Student: One tyrosine, in a loop of the hemin receptor, has light-chain residues of this antibody Fv gathered around it.
The target is: MNVQFGKLGPHEECELELLLSGEKPIALFYDLLPTEFLEHLEQGTLSMLSKDIETSLPLPFSIMLIYKDAPLANLNELVLCIEKSLKETQLEDRLELDRRIGQLLGYSTQDIEFYIQHVSNFYARSRT
The starting binder is: VH: QVQLVQSGAEVKKPGASVKVSCKASGYTFTKFAIEWVRQAPGQGLEWMGYINPDSGDASYHQNFKDRVTMTRDTSISTAYMELSRLRSDDTAVYYCARLSFTQKNVEDRSIWGQGTTVTVSS VL: DIVMSQSPSSLSASVGDRVTITCKSSQSLLLLFKDINFVAWYQQKPGKSPKLLIYWASRRESGVPDRFSGSGSGTDFTLTISSLQPEDFATYYCQQYLSMLTFGQGTKLEIK

Predicted complex (target, then binder):
């Protein structure tokens, strides 16, 4: 098992295996989809939902959700949480949305709290 | 080939206005925002705002909000930036740019105009 | 505004040297548990428009030599030039694109 606890991006470079095993219900990509996914999408082993997220930024923000068996309700909730998180100005409220996002993406509680602490620590440091 | 071509250099007095044009070619003009960035002599890059060419909606940095207007003419694929009530510290090179970091299937992620020198002197 | 604090403001180096330039943001630029960050790096030569080197913190734009690399996550980001060439003497800028667009102050890299 190559997942390391307490790091940023704990599923990077292993998301295909985690999706296929069922350990990860949904994988999120912002940029080009890794080529290793293309065969699985063509074969129907994995599915993709592509969304353009409206943000307060001038740049359009496109995401791709890759999944095997995720319920439609979970996909929809994930999109809404991402949209709300990207617009949220209150740190505490954003972090709660991010916890739910992490759960929907299949991160462990330990990895979710590491991420939340990482973000919180940067805000504490920037106030000195 | 994708490119942004800007209007020529301008010399202005304090209190005047300047309007810089940015003509796009080689891509569908309405699919990408146009960013405006300036650079004073010997200084760094300063973002001013952007326009969505499809809707015509613009968003401005707070430092320019009262003095800048960004527009476009989709029939000639051209964006405009107008800065009013010019001051000597508005002397800078003004760039338009198309930035596409967050869109998939884009080959040219950063396209910049050549820059337009605006000099404001009393 | 998300502030990008870039350092050093200038440095002198020789051809063949390894150089690092750092940029620190006032907020995390990492998003949604991914190790993908909303950071770009540019090179600018006098009288020229900025040229994109790196986007998503670590991904090299097409045509950029592999001696340029980006790294970092969250708030601390680094541009590394592994073996300086004569054409690399320029000013370098980091940029965030998570909320509005803001640039670092720039780092002027001069030949020694």
């Amino acid at each position: 098992m190559n997942v390391q606890f307490g790091k940023l991006g704990p599923h990077e470079e292993c998301e295909l295996e985690l999706l296929l095993s069922g350990e990860k219900p949904i994988a999120l990509f912002y940029d080009l989809l890794p080529t290793e996914f293309l065969e699985h999408l063509e074969q129907g082993t994995l599915s993709m939902l592509s969304k353009d997220i409206e943000t307060s930024l001038p740049l359009p923000f496109s995401i791709m959700l890759i999944y095997k068996d995720a319920p439609l309700a979970n996909l929809n909730e994930l999109v809404l949480c991402i949209e709300k998180s990207l617009k949220e100005t209150q740190l505490e409220d954003r972090l709660e949305l991010d916890r739910r996002i992490g759960q929907l993406l299949g991160y462990s509680t330990q990895d979710i709290e590491f991420y939340i602490q990482h973000v919180s620590n940067f805000y504490a440091r920037s106030r000195t | 080939q994708v490119q942004l071509v800007q209007s020529g250099a301008e010399v202005k007095k304090p209190g005047a206005s300047v309007k810089v044009s940015c003509k796009a070619s080689g891509y569908t003009f309405t699919k990408f925002a146009i960013e405006w960035v300036r650079q004073a002599p010997g200084q760094g890059l300063e973002w001013m705002g952007y326009i969505n060419p499809d809707s015509g909606d613009a968003s401005y940095h707070q430092n320019f909000k009262d003095r800048v207007t960004m527009t476009r003419d989709t029939s000639i694929s051209t964006a405009y930036m107008e800065l009013s009530r010019l001051r000597s510290d508005d002397t800078a090179v003004y760039y338009c740019a198309r930035l596409s970091f967050t869109q998939k299937n884009v080959e040219d992620r950063s396209i910049w105009g050549q820059g337009t020198t605006v000099t404001v002197s009393s | 505004d998300i502030v990008m604090s870039q350092s050093p403001s200038s440095l002198s180096a020789s051809v063949g040297d390894r150089v690092t330039i750092t940029c620190k943001s006032s907020q995390s630029l990492l998003l949604l548990f991914k190790d993908i960050n909303f950071v770009a790096w540019y090179q600018q030569k006098p009288g020229k428009s900025p040229k994109l080197l790196i986007y998503w913190a670590s991904r090299r734009e097409s045509g950029v030599p592999d001696r340029f690399s980006g790294s970092g996550s969250g708030t601390d980001f680094t541009l590394t030039i592994s073996s300086l060439q004569p054409e690399d003497f320029a000013t370098y800028y980091c940029q965030q694109y998570l909320s509005m667009l803001t640039f670092g102050q720039g780092t002027k890299l001069e030949i020694k």
How do they meet?

Tutor: That is target Y30, numbering each chain sequentially. Light CDR-L1 lies against it and reaches into a largely hydrophobic pocket among the target's helices, while heavy CDR-H3 meets the loop around target P60. All structures and mutation effects here are inferred from computed predictions, not measured.

Student: With the start as our template, does heavy L99H with light L31D and Y97F improve or worsen binding?

Tutor: It worsens predicted binding. Light D31 still reaches target Y30 but gives up the leucine's packing on target L86, and the other mutated residues lose touch with target L59. The binder shifts, breaking the salt bridge from light K34 to target E12. No one mutation can take the blame.

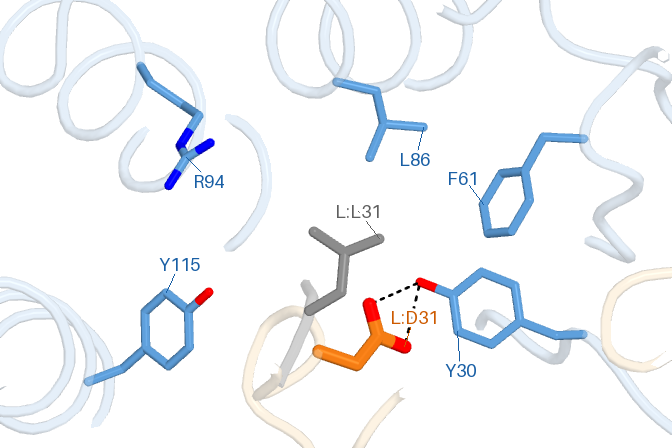
Light L31D near target Y30 and L86, with the old side chain gray, the new one orange and target residues blue. Each close-up shows one of several predicted models, with close polar atoms joined by dashes; the description keeps to bonds found in a majority of the models.

Student: Does heavy Q103E strengthen or weaken the complex?

Tutor: It weakens the modelled complex. This CDR-H3 glutamine rests against target P60, and the glutamate design has no reliable placement. Since the two are similar in shape, the added charge may be the problem.

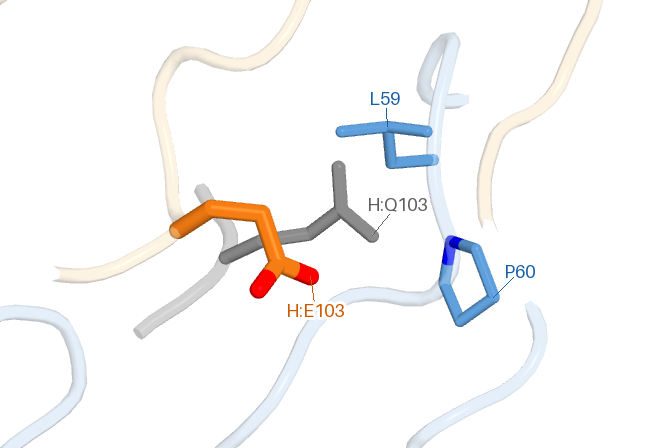
Heavy Q103E beside target L59 and P60.

Student: Do light L30T, L31E and Y97L loosen or tighten the grip?

Tutor: They are predicted to loosen it. In the template, light L30 lies against target L8 and Y115, light L31 against target L86, and light Y97 against target L59. The new arrangement is uncertain, but polar replacements for the leucines plausibly suit these greasy neighbours poorly.

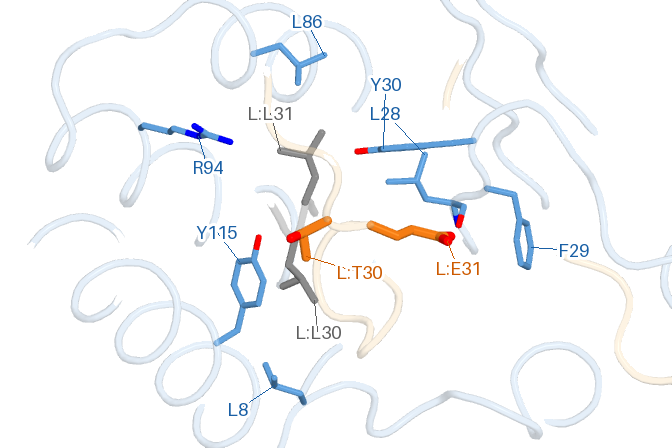
Light L31E and L30T with target L8, Y30, L86 and Y115.

Student: Would light K34G give me a better binder?

Tutor: No, a far worse one, by prediction. The lysine forms salt bridges with target E12 and E15, hydrogen-bonds to the backbone of target L28 and lies along target Y30. Glycine has no side chain for those jobs and may also loosen the loop. No dependable pose emerges.

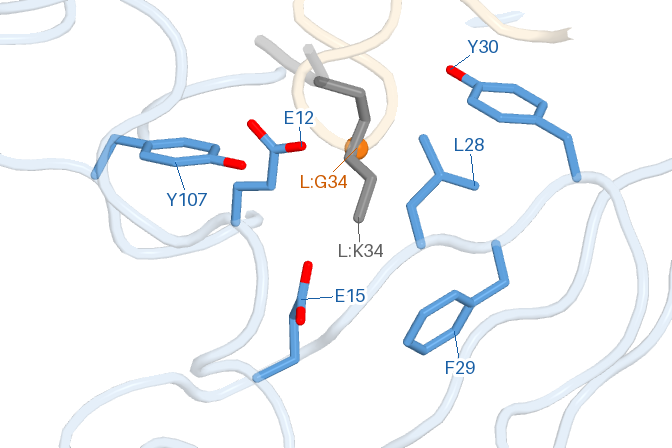
Light K34G among target E12, E15, L28 and Y30.

Student: Does heavy F101L with light F33Y and L101F make the binder stickier?

Tutor: Yes, it is predicted to be stickier, and this design becomes the template. Light Y33 keeps the ring's place among target I101, Y107, I112 and Y115, adding hydrogen bonds to the backbone at target D98 and G9. Light F101 reaches target P58 and L59, where leucine had no lasting contact, and heavy L101 grazes target L59. Heavy T102 loses a backbone bond to target S62. The gains probably outweigh that, though the credit cannot be divided.

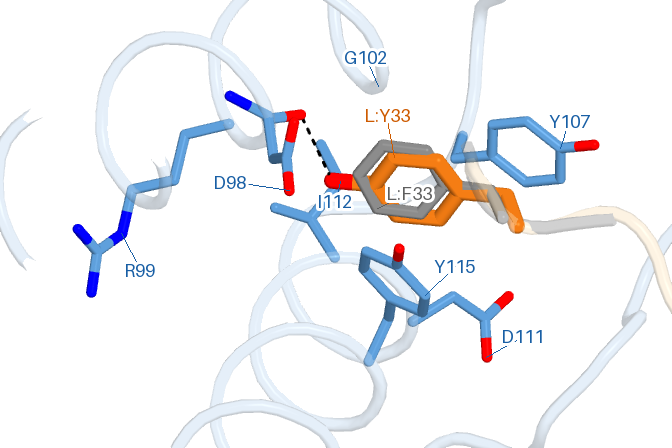
Light F33Y with target D98, Y107, I112 and Y115.

Student: Does heavy Y50E with light L30R and F38Y favour binding or disfavour it?

Tutor: It disfavours it in the model. Heavy E50 still meets target P58, but light R30 loses target Y115 and light Y38 loses target Y30. Light S28 also lets go of target H118. Thinner packing against aromatic rings is a likely cause.

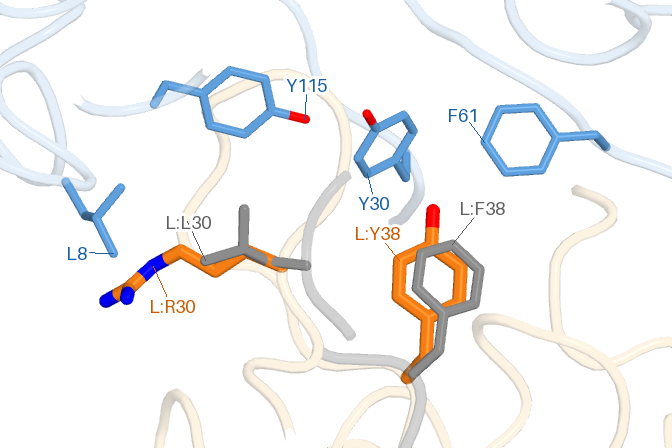
Light L30R and F38Y with target L8, Y30, F61 and Y115.

Student: Do heavy F32L and S100N with light D35G improve or worsen binding?

Tutor: They worsen computed binding. Neither heavy position holds a stable contact before or after. Light G35 keeps the backbone hydrogen bond to target E12 but loses the packing there, and light Y33 loses its bond to target G9. Glycine may make CDR-L1 too flexible, though the heavy mutations could act indirectly.

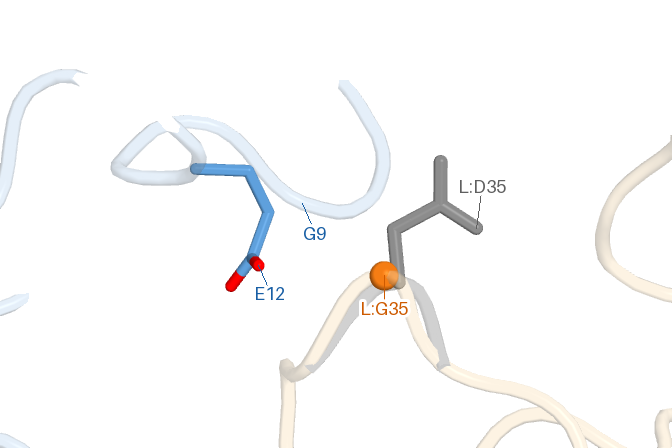
Light D35G beside target G9 and E12.

Student: Do light S28E, L31F and Y33R strengthen or weaken the complex?

Tutor: They weaken the predicted complex greatly, leaving no trustworthy pose. In the template, light S28 bonds to target H118, light L31 fits against target F61 and L86, and light Y33 fills the pocket. Burying arginine's charge there could be costly, but this design does not isolate it.

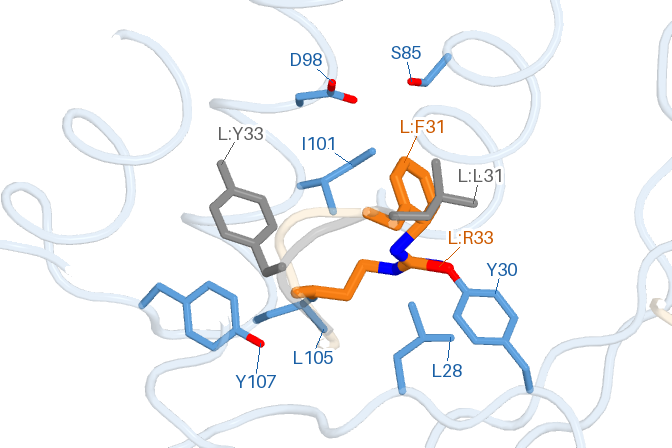
Light Y33R and L31F with target Y30, D98, I101 and Y107.

Student: What about heavy V106P with light L32V and Y33F: a weaker or stronger grip?

Tutor: A far weaker one is expected, and the binder's position becomes unclear. Heavy V106 has no regular target contact, whereas light L32 nestles against target L28, I82 and I101. Phenylalanine at light 33 fits in the starting design, so suspicion falls more on valine's shorter reach or on proline distorting CDR-H3.

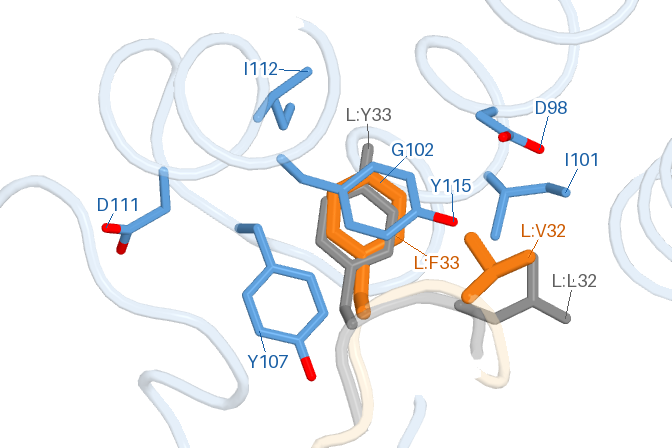
Light Y33F and L32V with target D98, I101 and Y115.

Student: Would ordering light L98F get me a better binder?

Tutor: No, the prediction is a worse one. This CDR-L3 leucine only brushes target L57, while phenylalanine leans on target R94. Heavy R109 gains a salt bridge to target D31, and light Q27 leaves target F122. These mixed changes do not explain the decline.

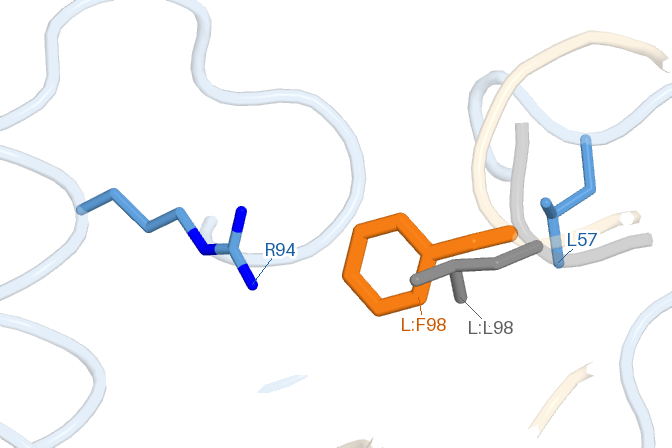
Light L98F with target L57 and R94.

Student: Do light L32F, W56H and L98F together make it stickier?

Tutor: No, less sticky, as modelled. Light F32 touches more of the pocket, including target S85 and L86, and light F98 finds target F61. However, light H56 in CDR-L2 loses the tryptophan's contact with target Y30 and D31, and light L30 leaves target L8. A fuller pocket need not mean a better interface overall.

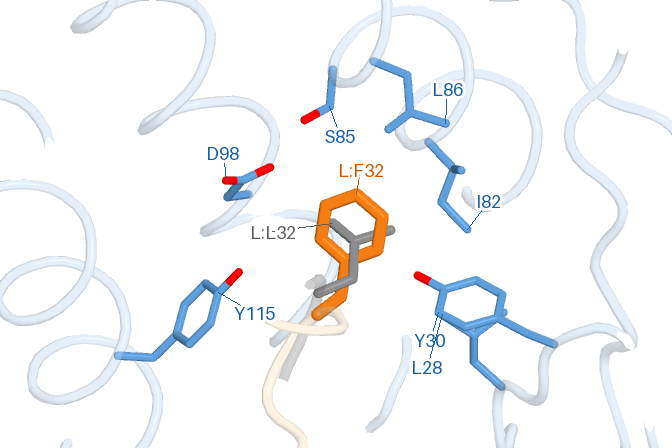
Light L32F among target L28, I82, S85 and L86.

Student: Do light Q27Y, I36F and W56T favour binding?

Tutor: They disfavour predicted binding. The binder shifts, with light 27 trading target F122 for target L57. Light 36 and 56 both come away from target Y30 and D31. New contacts, including a salt bridge from heavy K104 to target E13, apparently do not make up for that.

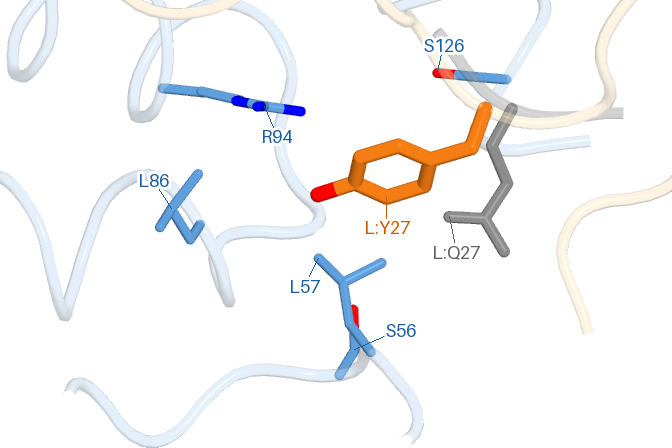
Light Q27Y near target L57 and R94, with the old binder laid onto the new pose.

Student: Does light S28R improve or worsen binding?

Tutor: It improves computed binding, giving a new template. Serine sits against target H118 and F122, whereas arginine hydrogen-bonds to the backbone of target L8. The binder moves, bringing light I2 onto target F122 and light L31 onto target Y30, while heavy Y50 slips off target P58. The benefit may come from this repositioning as much as from the new bond.

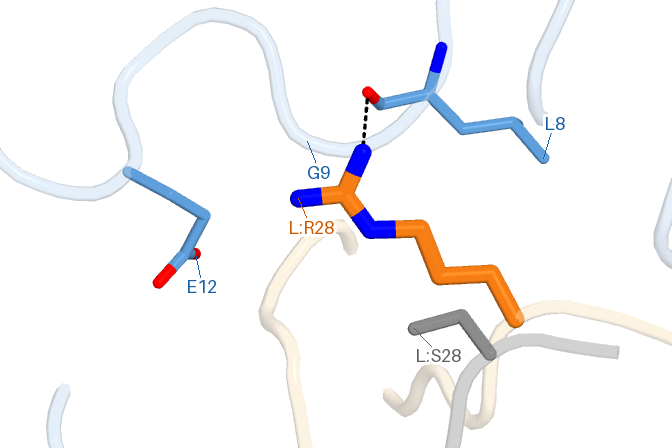
Light S28R near target L8, G9 and E12, with the old binder laid onto the new pose.

Student: Does heavy T102V with light K34H and W56F strengthen or weaken the complex?

Tutor: It weakens the modelled complex severely. Light H34 hydrogen-bonds to target E12, but the salt bridges to target E12 and E15 are gone, as fits a shorter, mostly neutral side chain. Heavy V102 lacks threonine's hydroxyl and loses the bond to the backbone of target P58. Light F56 falls away from target Y30 and D31, and the pose changes. Any of these could contribute.

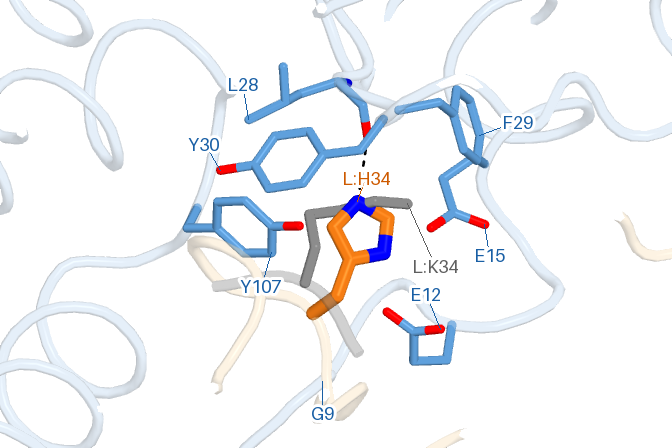
Light K34H among target E12, E15, L28 and Y30.

Student: Does light R59E loosen or tighten the grip?

Tutor: It loosens the predicted grip. This CDR-L2 arginine pairs with target D31, while glutamate rests against target L32 instead. Putting a negative charge near an aspartate probably turns attraction into repulsion.

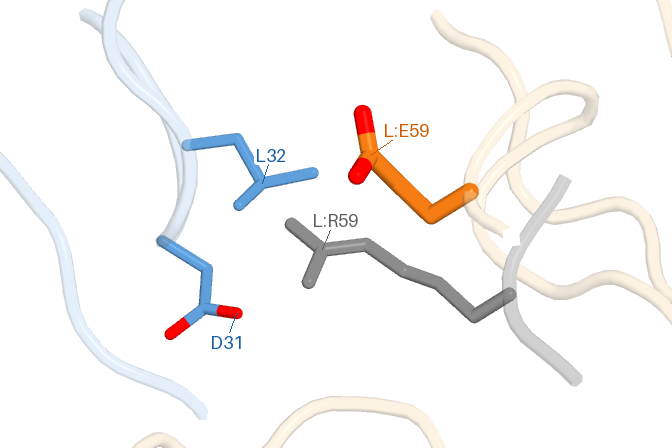
Light R59E beside target D31 and L32.

Student: Would heavy Y50F with light Q27N and L30I give a better binder?

Tutor: No, an equivalent one is predicted, so the template stays. Light I30 keeps the leucine's contacts with target L8 and Y115. Light N27 retains target F122 but loses H118, and heavy 50 goes from skimming target L57 to resting on P58. These conservative mutations may be individually neutral or may cancel out.

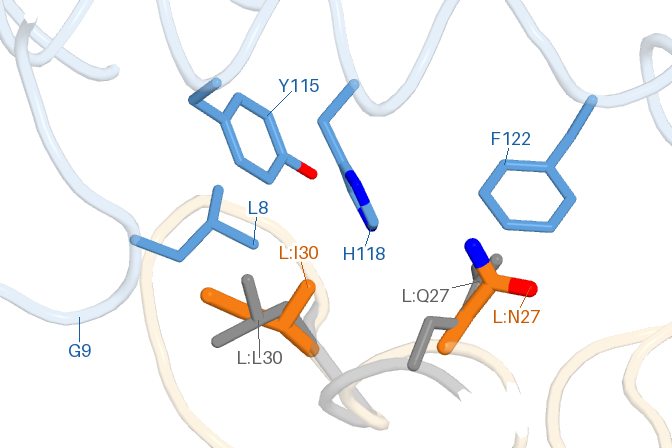
Light L30I and Q27N with target L8, Y115, H118 and F122.

Student: Does heavy A33P with light R28S and L30V make it stickier?

Tutor: Yes, stickier by prediction, and it becomes the template. Heavy P33 in CDR-H1 sits against target P60, whereas alanine only grazes target L57. Light S28 regains target H118 and F122, and light V30 keeps target L8 but loses Y115. As the binder shifts, heavy L101 settles on target L59, and heavy K104 reaches target M64 and the backbone of target Y30. Closer heavy-chain engagement may explain the gain, even with the earlier, helpful arginine gone.

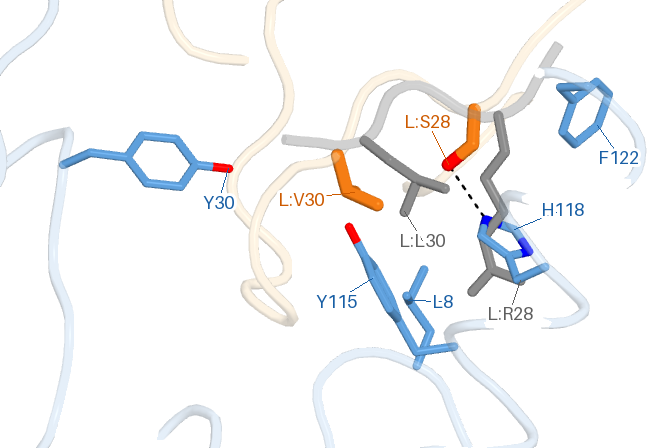
Light R28S and L30V near target L8, H118 and F122, with the old binder laid onto the new pose.

Student: Which design is best overall?

Tutor: That one, which ranks far above the start and has a confidently predicted interface. It carries heavy A33P and F101L with light L30V, F33Y and L101F.
Its sequence is: VH: QVQLVQSGAEVKKPGASVKVSCKASGYTFTKFPIEWVRQAPGQGLEWMGYINPDSGDASYHQNFKDRVTMTRDTSISTAYMELSRLRSDDTAVYYCARLSLTQKNVEDRSIWGQGTTVTVSS VL: DIVMSQSPSSLSASVGDRVTITCKSSQSLVLLYKDINFVAWYQQKPGKSPKLLIYWASRRESGVPDRFSGSGSGTDFTLTISSLQPEDFATYYCQQYLSMFTFGQGTKLEIK

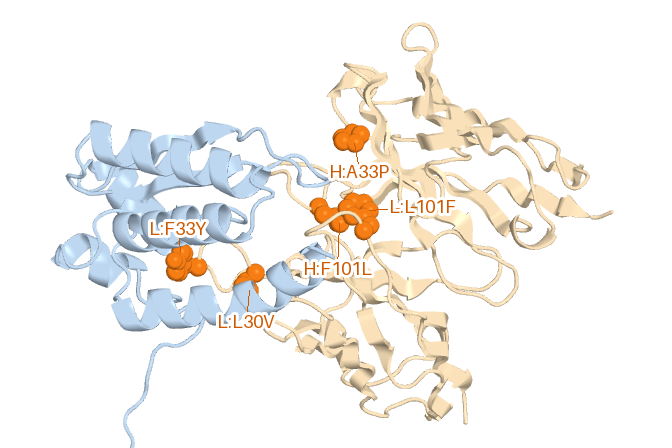
The whole final complex, target pale blue and binder pale orange, with side chains that differ from the start as orange spheres.

Student: So what does this target want from a binder?

Tutor: The predictions favour an interface carried by light CDR-L1: leucines at light 31 and 32 against the hydrophobic pocket, an aromatic ring inside it at light 33, and lysine at light 34 pairing with target E12 and E15. Light 30 accepts leucine, isoleucine or valine, while light 28 can be serine or arginine, depending on context. They also favour light I36, F38 and W56 around target Y30, and cover for the target's P58 to P60 stretch from nonpolar heavy P33, heavy L101 and light F101, alongside polar, neutral heavy T102 and Q103.

Single mutations argue against removing the light K34 side chain, placing glutamate at heavy 103 or light 59, or putting phenylalanine at light 98. Combined mutations suggest, less firmly, avoiding charges at light 30, 31 and 33, and smaller side chains at light 32 and 56.